Target, a DUF2007 domain-containing protein from Spirochaetota: MKTIYSSAFQDDAVVLLSLLHSAGIEGAIMADKMHSMNPLFSFSSMGFDIIVPDEAEEDALALAKDYRERKIKNHP

Starting nanobody binder, numbered sequentially along the chain: QVQLVESGGGLVRTGGSLRLSCAASGSSVRILSAKWYRQAPGLQREWIATIQGSGFRAYASSVEGRFTGSRENEETVYLYLNNLEPEDTAVYYCEVFDLSSLRNYWGQGTQVTVSS

Modelled complex:
């Protein structure tokens, strides 16, 4: 299993996972819950990683790259 | 803007071979992965092959060893059908995931008919 994407936001990871599944790539979200105790909490302290099988890494990274680029273009 | 066209179907005798193709027309695409399906009359559509850009290939047990998928380039995918049997008679469809649009597209299908 390989990590191919990390986000502070669960909905961001869920969207990319949905795209991976649409492309026929199996994957899962791994959540890091250790950061919830900070009283200055920001959503950036919560980690949501997408992992994929080793054999799918190259394709998943290609999709994640285009996904990230599309997001950048869509933010004012 | 993306139009997929399957081709290569036709009538073939038992034991024969065909090459199906799935290609975008008009617009450029960047096919990351493709899947092939077939639907025989009166039956549900059946997945038969997955072809990923990284070289990963998977096949349904009903066609494994007889069918081989390949990606010629980012715009064209093939399915080689060998040792065809009458049970392989169906309309064959491709579905591709295009990196440029982050969307799936389906073709219209190509008929394969295998005679005794």

All structures and binding outcomes were computed, and none was tested experimentally.

## Design 1

In S33V+Q52H, the replaced binder residues, Ser33 (CDR1) and Gln52 (CDR2), had hydrogen-bonded to the target backbone at Ala23 and Gly24, respectively. Predicted binding was weaker, and the starting design remained the incumbent. Val33 only grazed the target, while His52 bonded to target Asp59 and binder Ser54 lost a bond to it. Giving up both backbone bonds probably outweighed the gain.

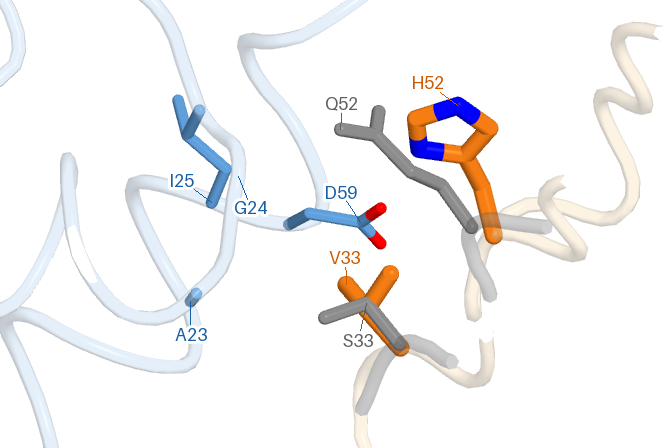
S33V+Q52H near target Ala23, Gly24 and Asp59, with old side chains gray, new ones orange and target residues blue. Throughout, dashed lines are the polar contacts of just the one model drawn; a bond that most other predictions lack is treated as absent in the text.

## Design 2

F56R+N104S replaced Phe56 (CDR2), which had no stable contact, and Asn104 (CDR3), which lay against target Ser22 and bonded to its backbone. The calculation favored the pair, which was carried forward. Arg56 formed a salt bridge with target Glu26 and rested against Glu55 and Ala56, whereas Ser104 scarcely reached Ser22. A positive charge beside this acidic patch plausibly compensated for the lost bond.

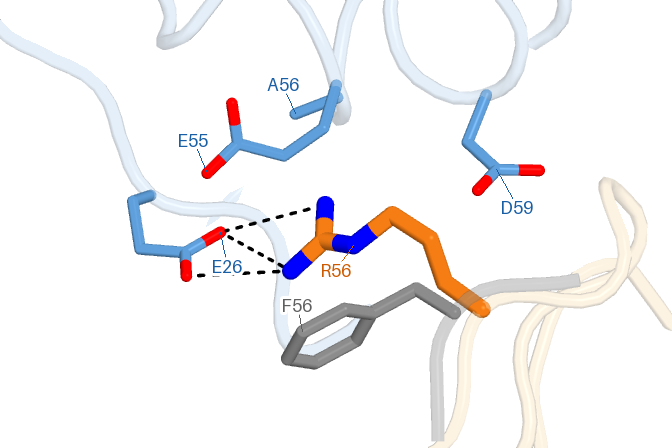
F56R with target Glu26, Glu55 and Ala56.

## Design 3

Q52F+S54H+A58Q altered CDR2. Gln52 had bonded to the target backbone at Ala23 and Gly24 and touched Asp59, Ser54 had touched target Glu58 and bonded to Asp59, and binder Ala58 had no lasting partner. Predicted binding was stronger, making this the incumbent. Phe52 covered target Gly24, Ile25 and Asp59, His54 kept the serine's interactions while adding packing against Asp59, and Gln58 bonded to target Glu26. Broader packing and the new bond may both have helped.

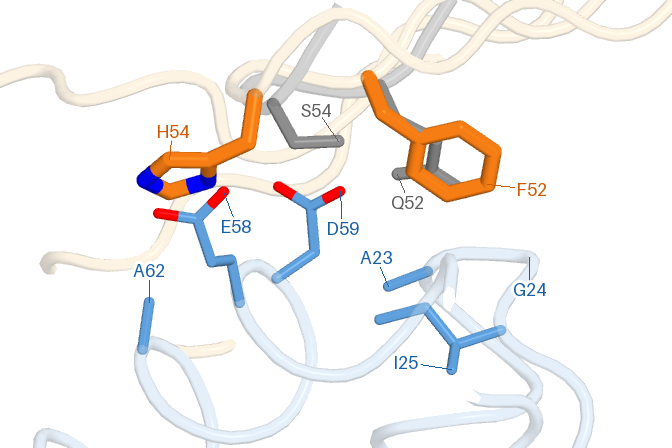
Q52F+S54H with target Gly24, Ile25, Glu58 and Asp59.

## Design 4

G53R+L102R replaced Gly53 (CDR2), in marginal contact with target Asp59, and Leu102 (CDR3), which lay against target Asp66, Tyr67 and Arg70. The design was comparable by the score and was not retained. Arg53 bonded to Asp59 through its backbone. Arg102 gained a salt bridge with Asp66 but approached the like-charged Arg70, so attraction and repulsion may have cancelled.

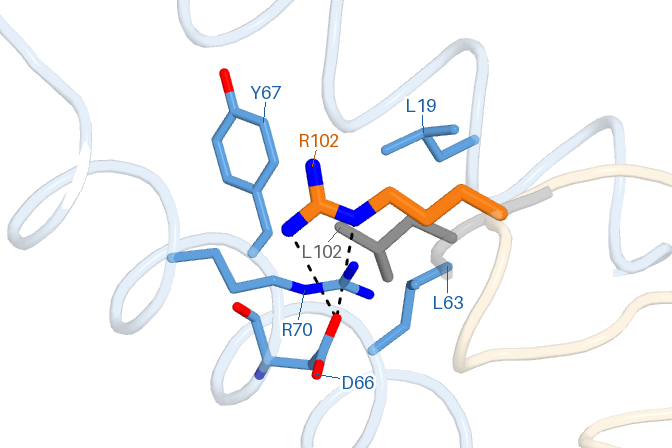
L102R with target Leu19, Asp66, Tyr67 and Arg70.

## Design 5

F97L+L99M+L102V changed three hydrophobic CDR3 residues facing the target's helices. Phe97 had contacted Leu19, Ser22, Ala23 and Leu63; Leu99 had met Ala62 and Leu63; and Leu102 had met Asp66, Tyr67 and Arg70. The calculation strongly disfavored the design. No reliable complex emerged, suggesting that hydrophobicity without the matching shape was insufficient.

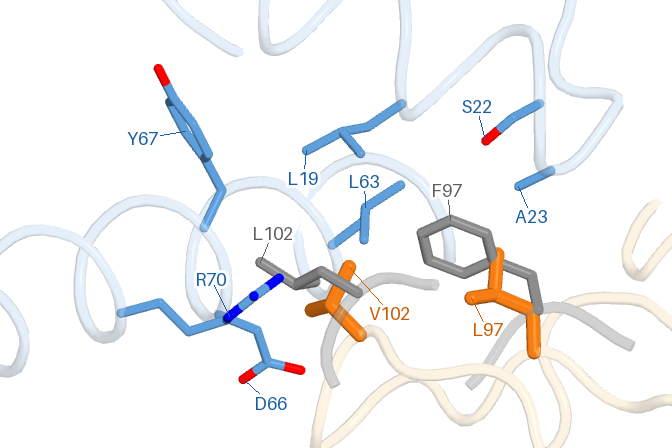
F97L+L102V with target Leu19, Ala23, Leu63 and Arg70.

## Design 6

In L32G+F97D, Leu32 (CDR1) had rested on target Asp59 and Leu63, sharing the latter with binder Phe97. Predicted binding was far weaker, and the nanobody could not be placed with confidence. Removing one hydrophobic side chain and putting a charge in place of another probably left the nonpolar patch poorly covered.

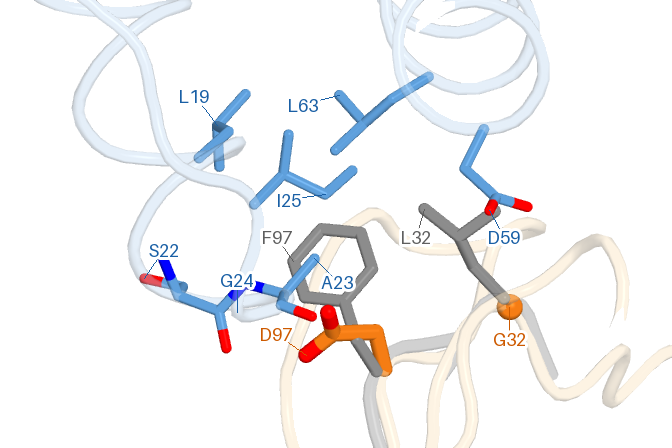
L32G+F97D superimposed on the incumbent's pose, with target Leu19, Ala23, Asp59 and Leu63.

## Design 7

R56H+F97Q replaced Arg56, salt-bridged in the incumbent to target Glu26 and Glu55, and Phe97 on the nonpolar patch. The result was far inferior by the score, with an uncertain binding geometry. Mostly neutral histidine and polar glutamine may have compromised the acidic and hydrophobic sites together.

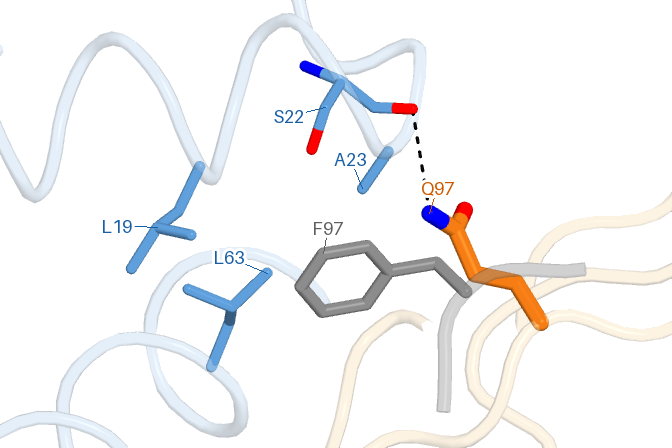
F97Q with target Leu19, Ser22, Ala23 and Leu63.

## Design 8

F97V+S100N exchanged the ring contacting target Leu19 and Leu63, along with Ser100 (CDR3), whose backbone bonded to target Arg70. The pair was heavily disfavored by the calculation and gave no dependable pose. Because asparagine can make the same backbone bond, the short valine seemed the likelier cause.

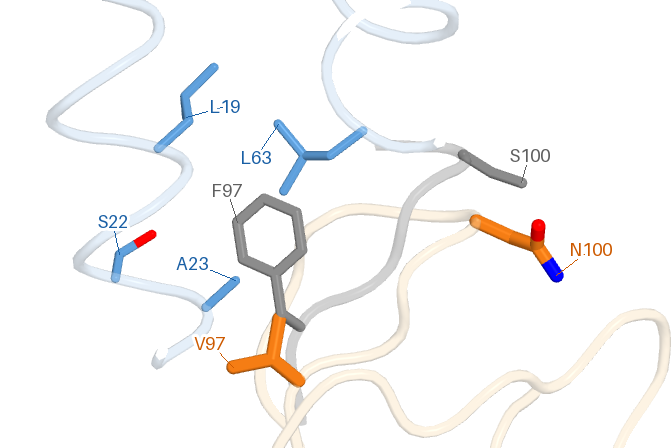
F97V+S100N with target Leu19, Ser22, Ala23 and Leu63.

## Design 9

L32Y+S100Y+L102Y placed tyrosines where Leu32 had met target Asp59 and Leu63, Ser100 had bonded to Arg70, and Leu102 had touched Asp66, Tyr67 and Arg70. Predicted binding was much weaker. Tyr32 and Tyr102 gained packing and hydrogen bonds, and Tyr100 kept the backbone bond. However, binder Lys35, Gln58 and Leu99 lost interactions with target Ser22, Glu26 and Ala62, respectively, suggesting that the bulky rings shifted the wider interface.

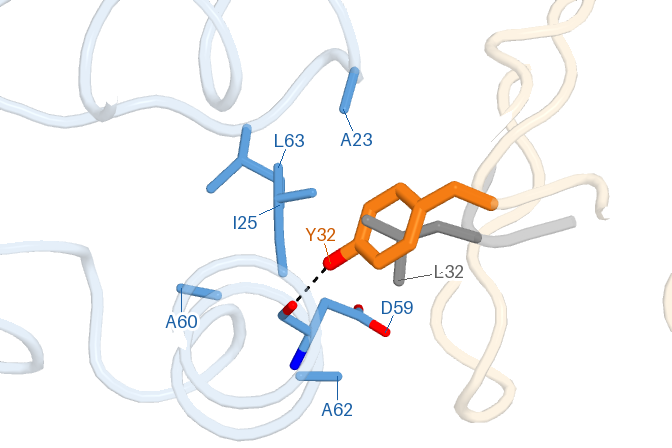
L32Y with target Ala23, Ile25, Asp59 and Leu63.

## Design 10

R30L+S33N+S101P replaced Arg30 (CDR1), salt-bridged to target Asp66; Ser33, bonded to the backbone of target Ala23; and Ser101 (CDR3), whose backbone bonded to target Arg70. By the score, this design was markedly inferior. Its pose was unresolved, but the lost charge, crowding at position 33 or a proline-constrained loop could each have contributed.

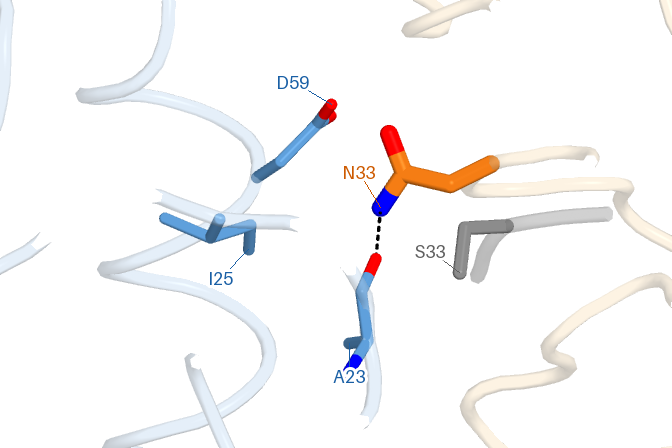
S33N with target Ala23, Ile25 and Asp59.

## Design 11

F97Y+L99V changed two binder residues that converged on target Leu63. The calculation strongly disfavored the combination and yielded no trustworthy complex. Although the ring was preserved, its added hydroxyl may have been hard to bury, and valine may have fallen short of the helix.

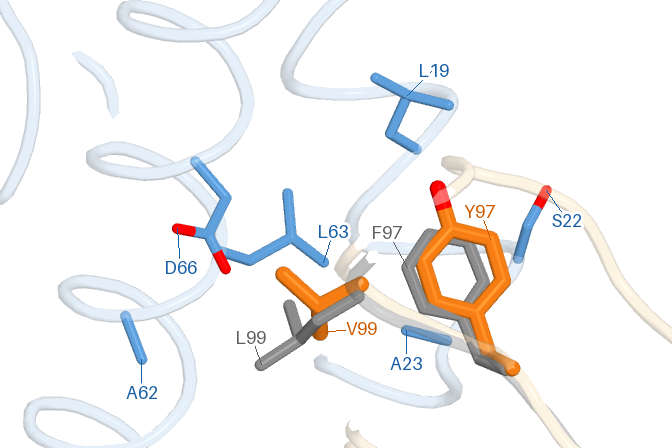
F97Y+L99V with target Leu19, Ala23, Ala62 and Leu63.

## Design 12

R56G+F97M replaced the arginine paired with target Glu26 and Glu55 and the ring against target Ala23 and Leu63. Much weaker binding was predicted, without a well-defined pose. Glycine cannot form those salt bridges, and flexible methionine probably imitated the flat ring poorly.

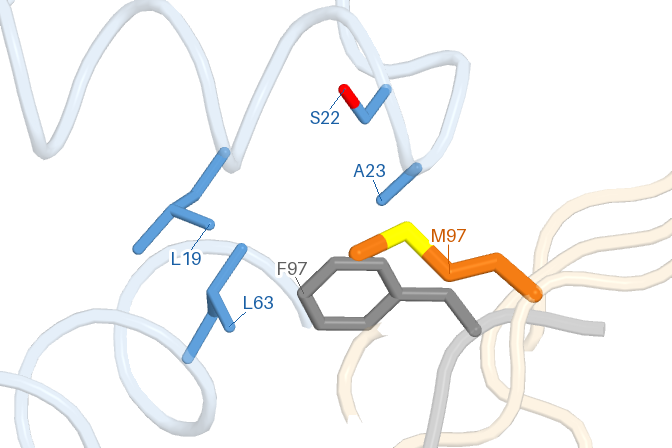
F97M with target Leu19, Ser22, Ala23 and Leu63.

## Design 13

S33K+F97V altered two partners of target Ala23, with Ser33 bonding to its backbone and Phe97 packed against it. The design was far inferior by the score and had no credible placement. Valine had also appeared in design 8, again implicating the missing ring, although the long lysine may have added crowding.

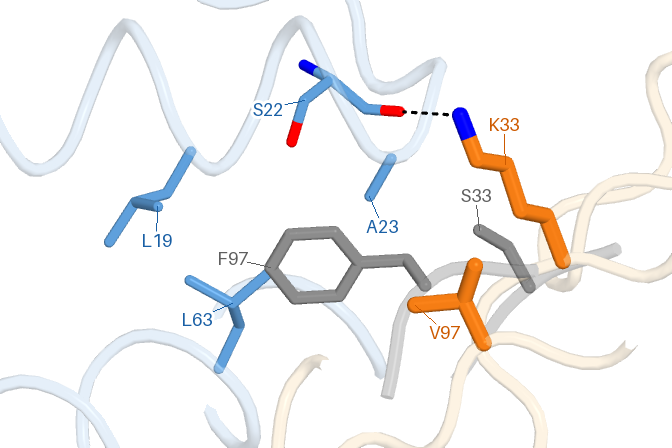
S33K+F97V with target Leu19, Ser22, Ala23 and Leu63.

## Design 14

F52M+F97E+L102W changed the binder residues covering three target regions: Gly24, Ile25 and Asp59; the patch around Leu63; and Asp66, Tyr67 and Arg70. Predicted binding weakened greatly, and contacts could not be reliably assigned. Glutamate facing a nonpolar surface was a likely liability, though its effect was not isolated.

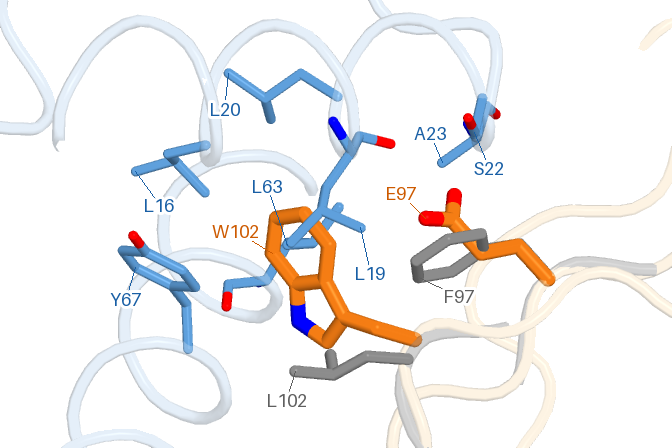
F97E+L102W superimposed on the incumbent's pose, with target Leu19, Ala23, Leu63 and Tyr67.

## Design 15

R30F+R56L replaced the arginines salt-bridged to target Asp66 and to Glu26 and Glu55. The pair was strongly disfavored by the calculation. Phe30 found no stable partner, Leu56 merely packed against target Glu55 and Ala56, and binder Gln58 lost its bond to Glu26. With Phe97 unchanged, this pointed to a separate need for charge complementarity.

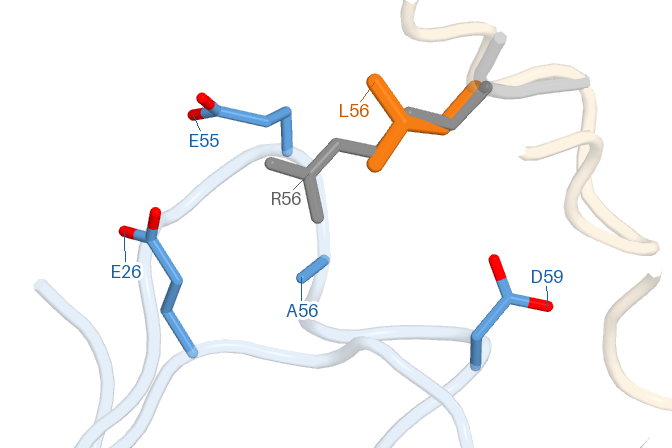
R56L with target Glu26, Glu55 and Ala56.

## Design 16

In G53K+S104N, Gly53 and Ser104 had only brushed target Asp59 and Ser22, respectively. The design was superior by the score and became the incumbent. Lys53 bonded to Asp59 through its backbone, and the restored Asn104 regained its bond to the Ser22 backbone, although binder Phe97 lost contact with Ser22. Either bond may have helped, as might lysine's charge near an acidic surface, despite the absence of a new salt bridge.

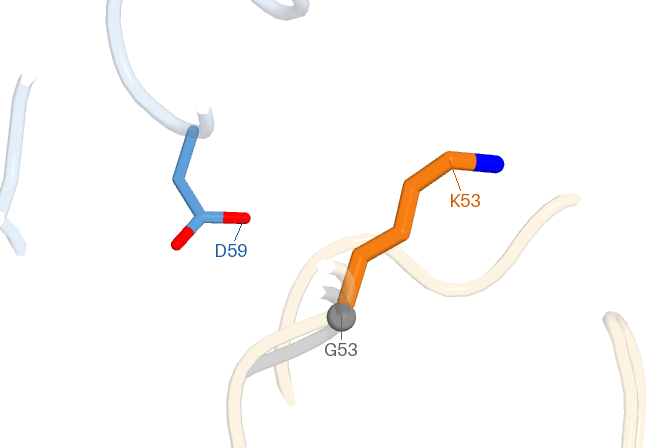
G53K with target Asp59.

## Design 17

F52S+H54Y replaced Phe52, which covered target Gly24, Ile25 and Asp59, and His54, which touched target Glu58 and bonded to Asp59. Predicted binding was weaker than the new incumbent's. Ser52 bonded to Asp59, while Tyr54 kept the packing and backbone bond but not the side-chain bond. Binder Arg56 lost its salt bridges and Gln58 its bond to target Glu26, suggesting that CDR2 had shifted.

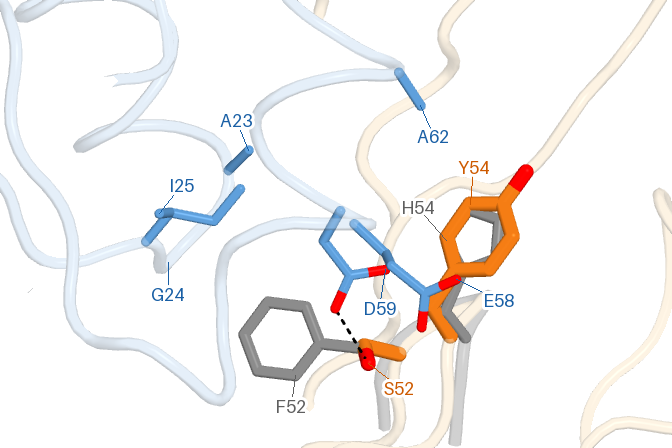
F52S+H54Y with target Gly24, Ile25, Glu58 and Asp59.

## Design 18

F52I+L102F exchanged the ring over target Gly24, Ile25 and Asp59 and the leucine now contacting target Leu19, Asp66 and Arg70. The calculation heavily disfavored the design. Phe102 added contact with target Tyr67, but Ile52 reached only Asp59, and binder Gln58 and Leu99 lost interactions with target Glu26 and Ala62. As in design 17, removing the Phe52 ring may have loosened CDR2.

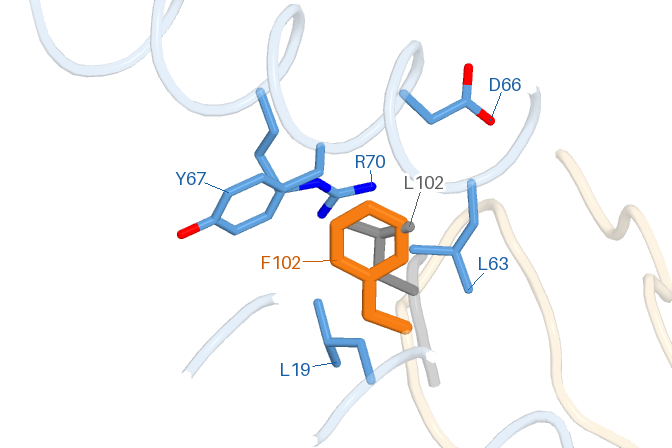
L102F with target Leu19, Asp66, Tyr67 and Arg70.

## Final design and target preferences

Design 16 was the best overall, with far stronger predicted binding than the start. It carried Q52F+G53K+S54H+F56R+A58Q, position 104 having returned to asparagine.

Final sequence: QVQLVESGGGLVRTGGSLRLSCAASGSSVRILSAKWYRQAPGLQREWIATIFKHGRRQYASSVEGRFTGSRENEETVYLYLNNLEPEDTAVYYCEVFDLSSLRNYWGQGTQVTVSS

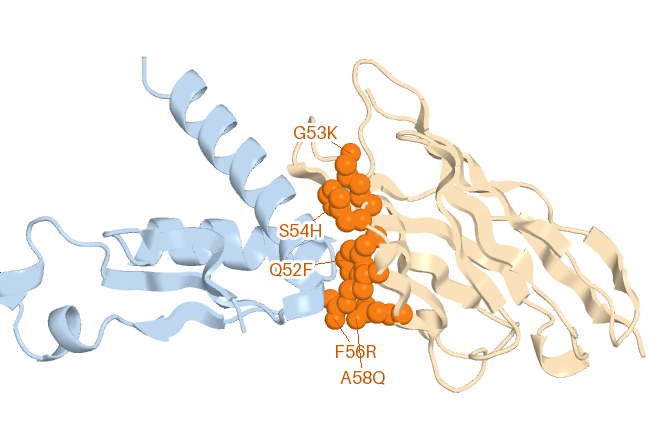
The final complex, with the target pale blue, the binder pale orange and side chains differing from the start as orange spheres.

The predictions favored a closely fitted hydrophobic center, with binder Phe97, Leu32, Leu99 and Leu102 covering the target helices around Leu19, Ala23 and Leu63. Around it, they favored positive side chains, with Arg30 facing target Asp66 and Arg56 facing target Glu26 and Glu55. The preferred CDR2 combined an aromatic Phe52 over target Gly24 and Ile25 with hydrogen bonds from Lys53 and His54 to Asp59 and from Gln58 to Glu26. Polar binder residues Ser33, Lys35 and Asn104 engaged the target backbone at Ser22 and Ala23.

The changes to avoid were replacing Phe97 or Phe52, neutralizing the interface arginines, and crowding the helices with larger aromatics. Every design lacking Phe97 lost a reliable pose, although substitutions always came in combination, so individual roles remained inferences.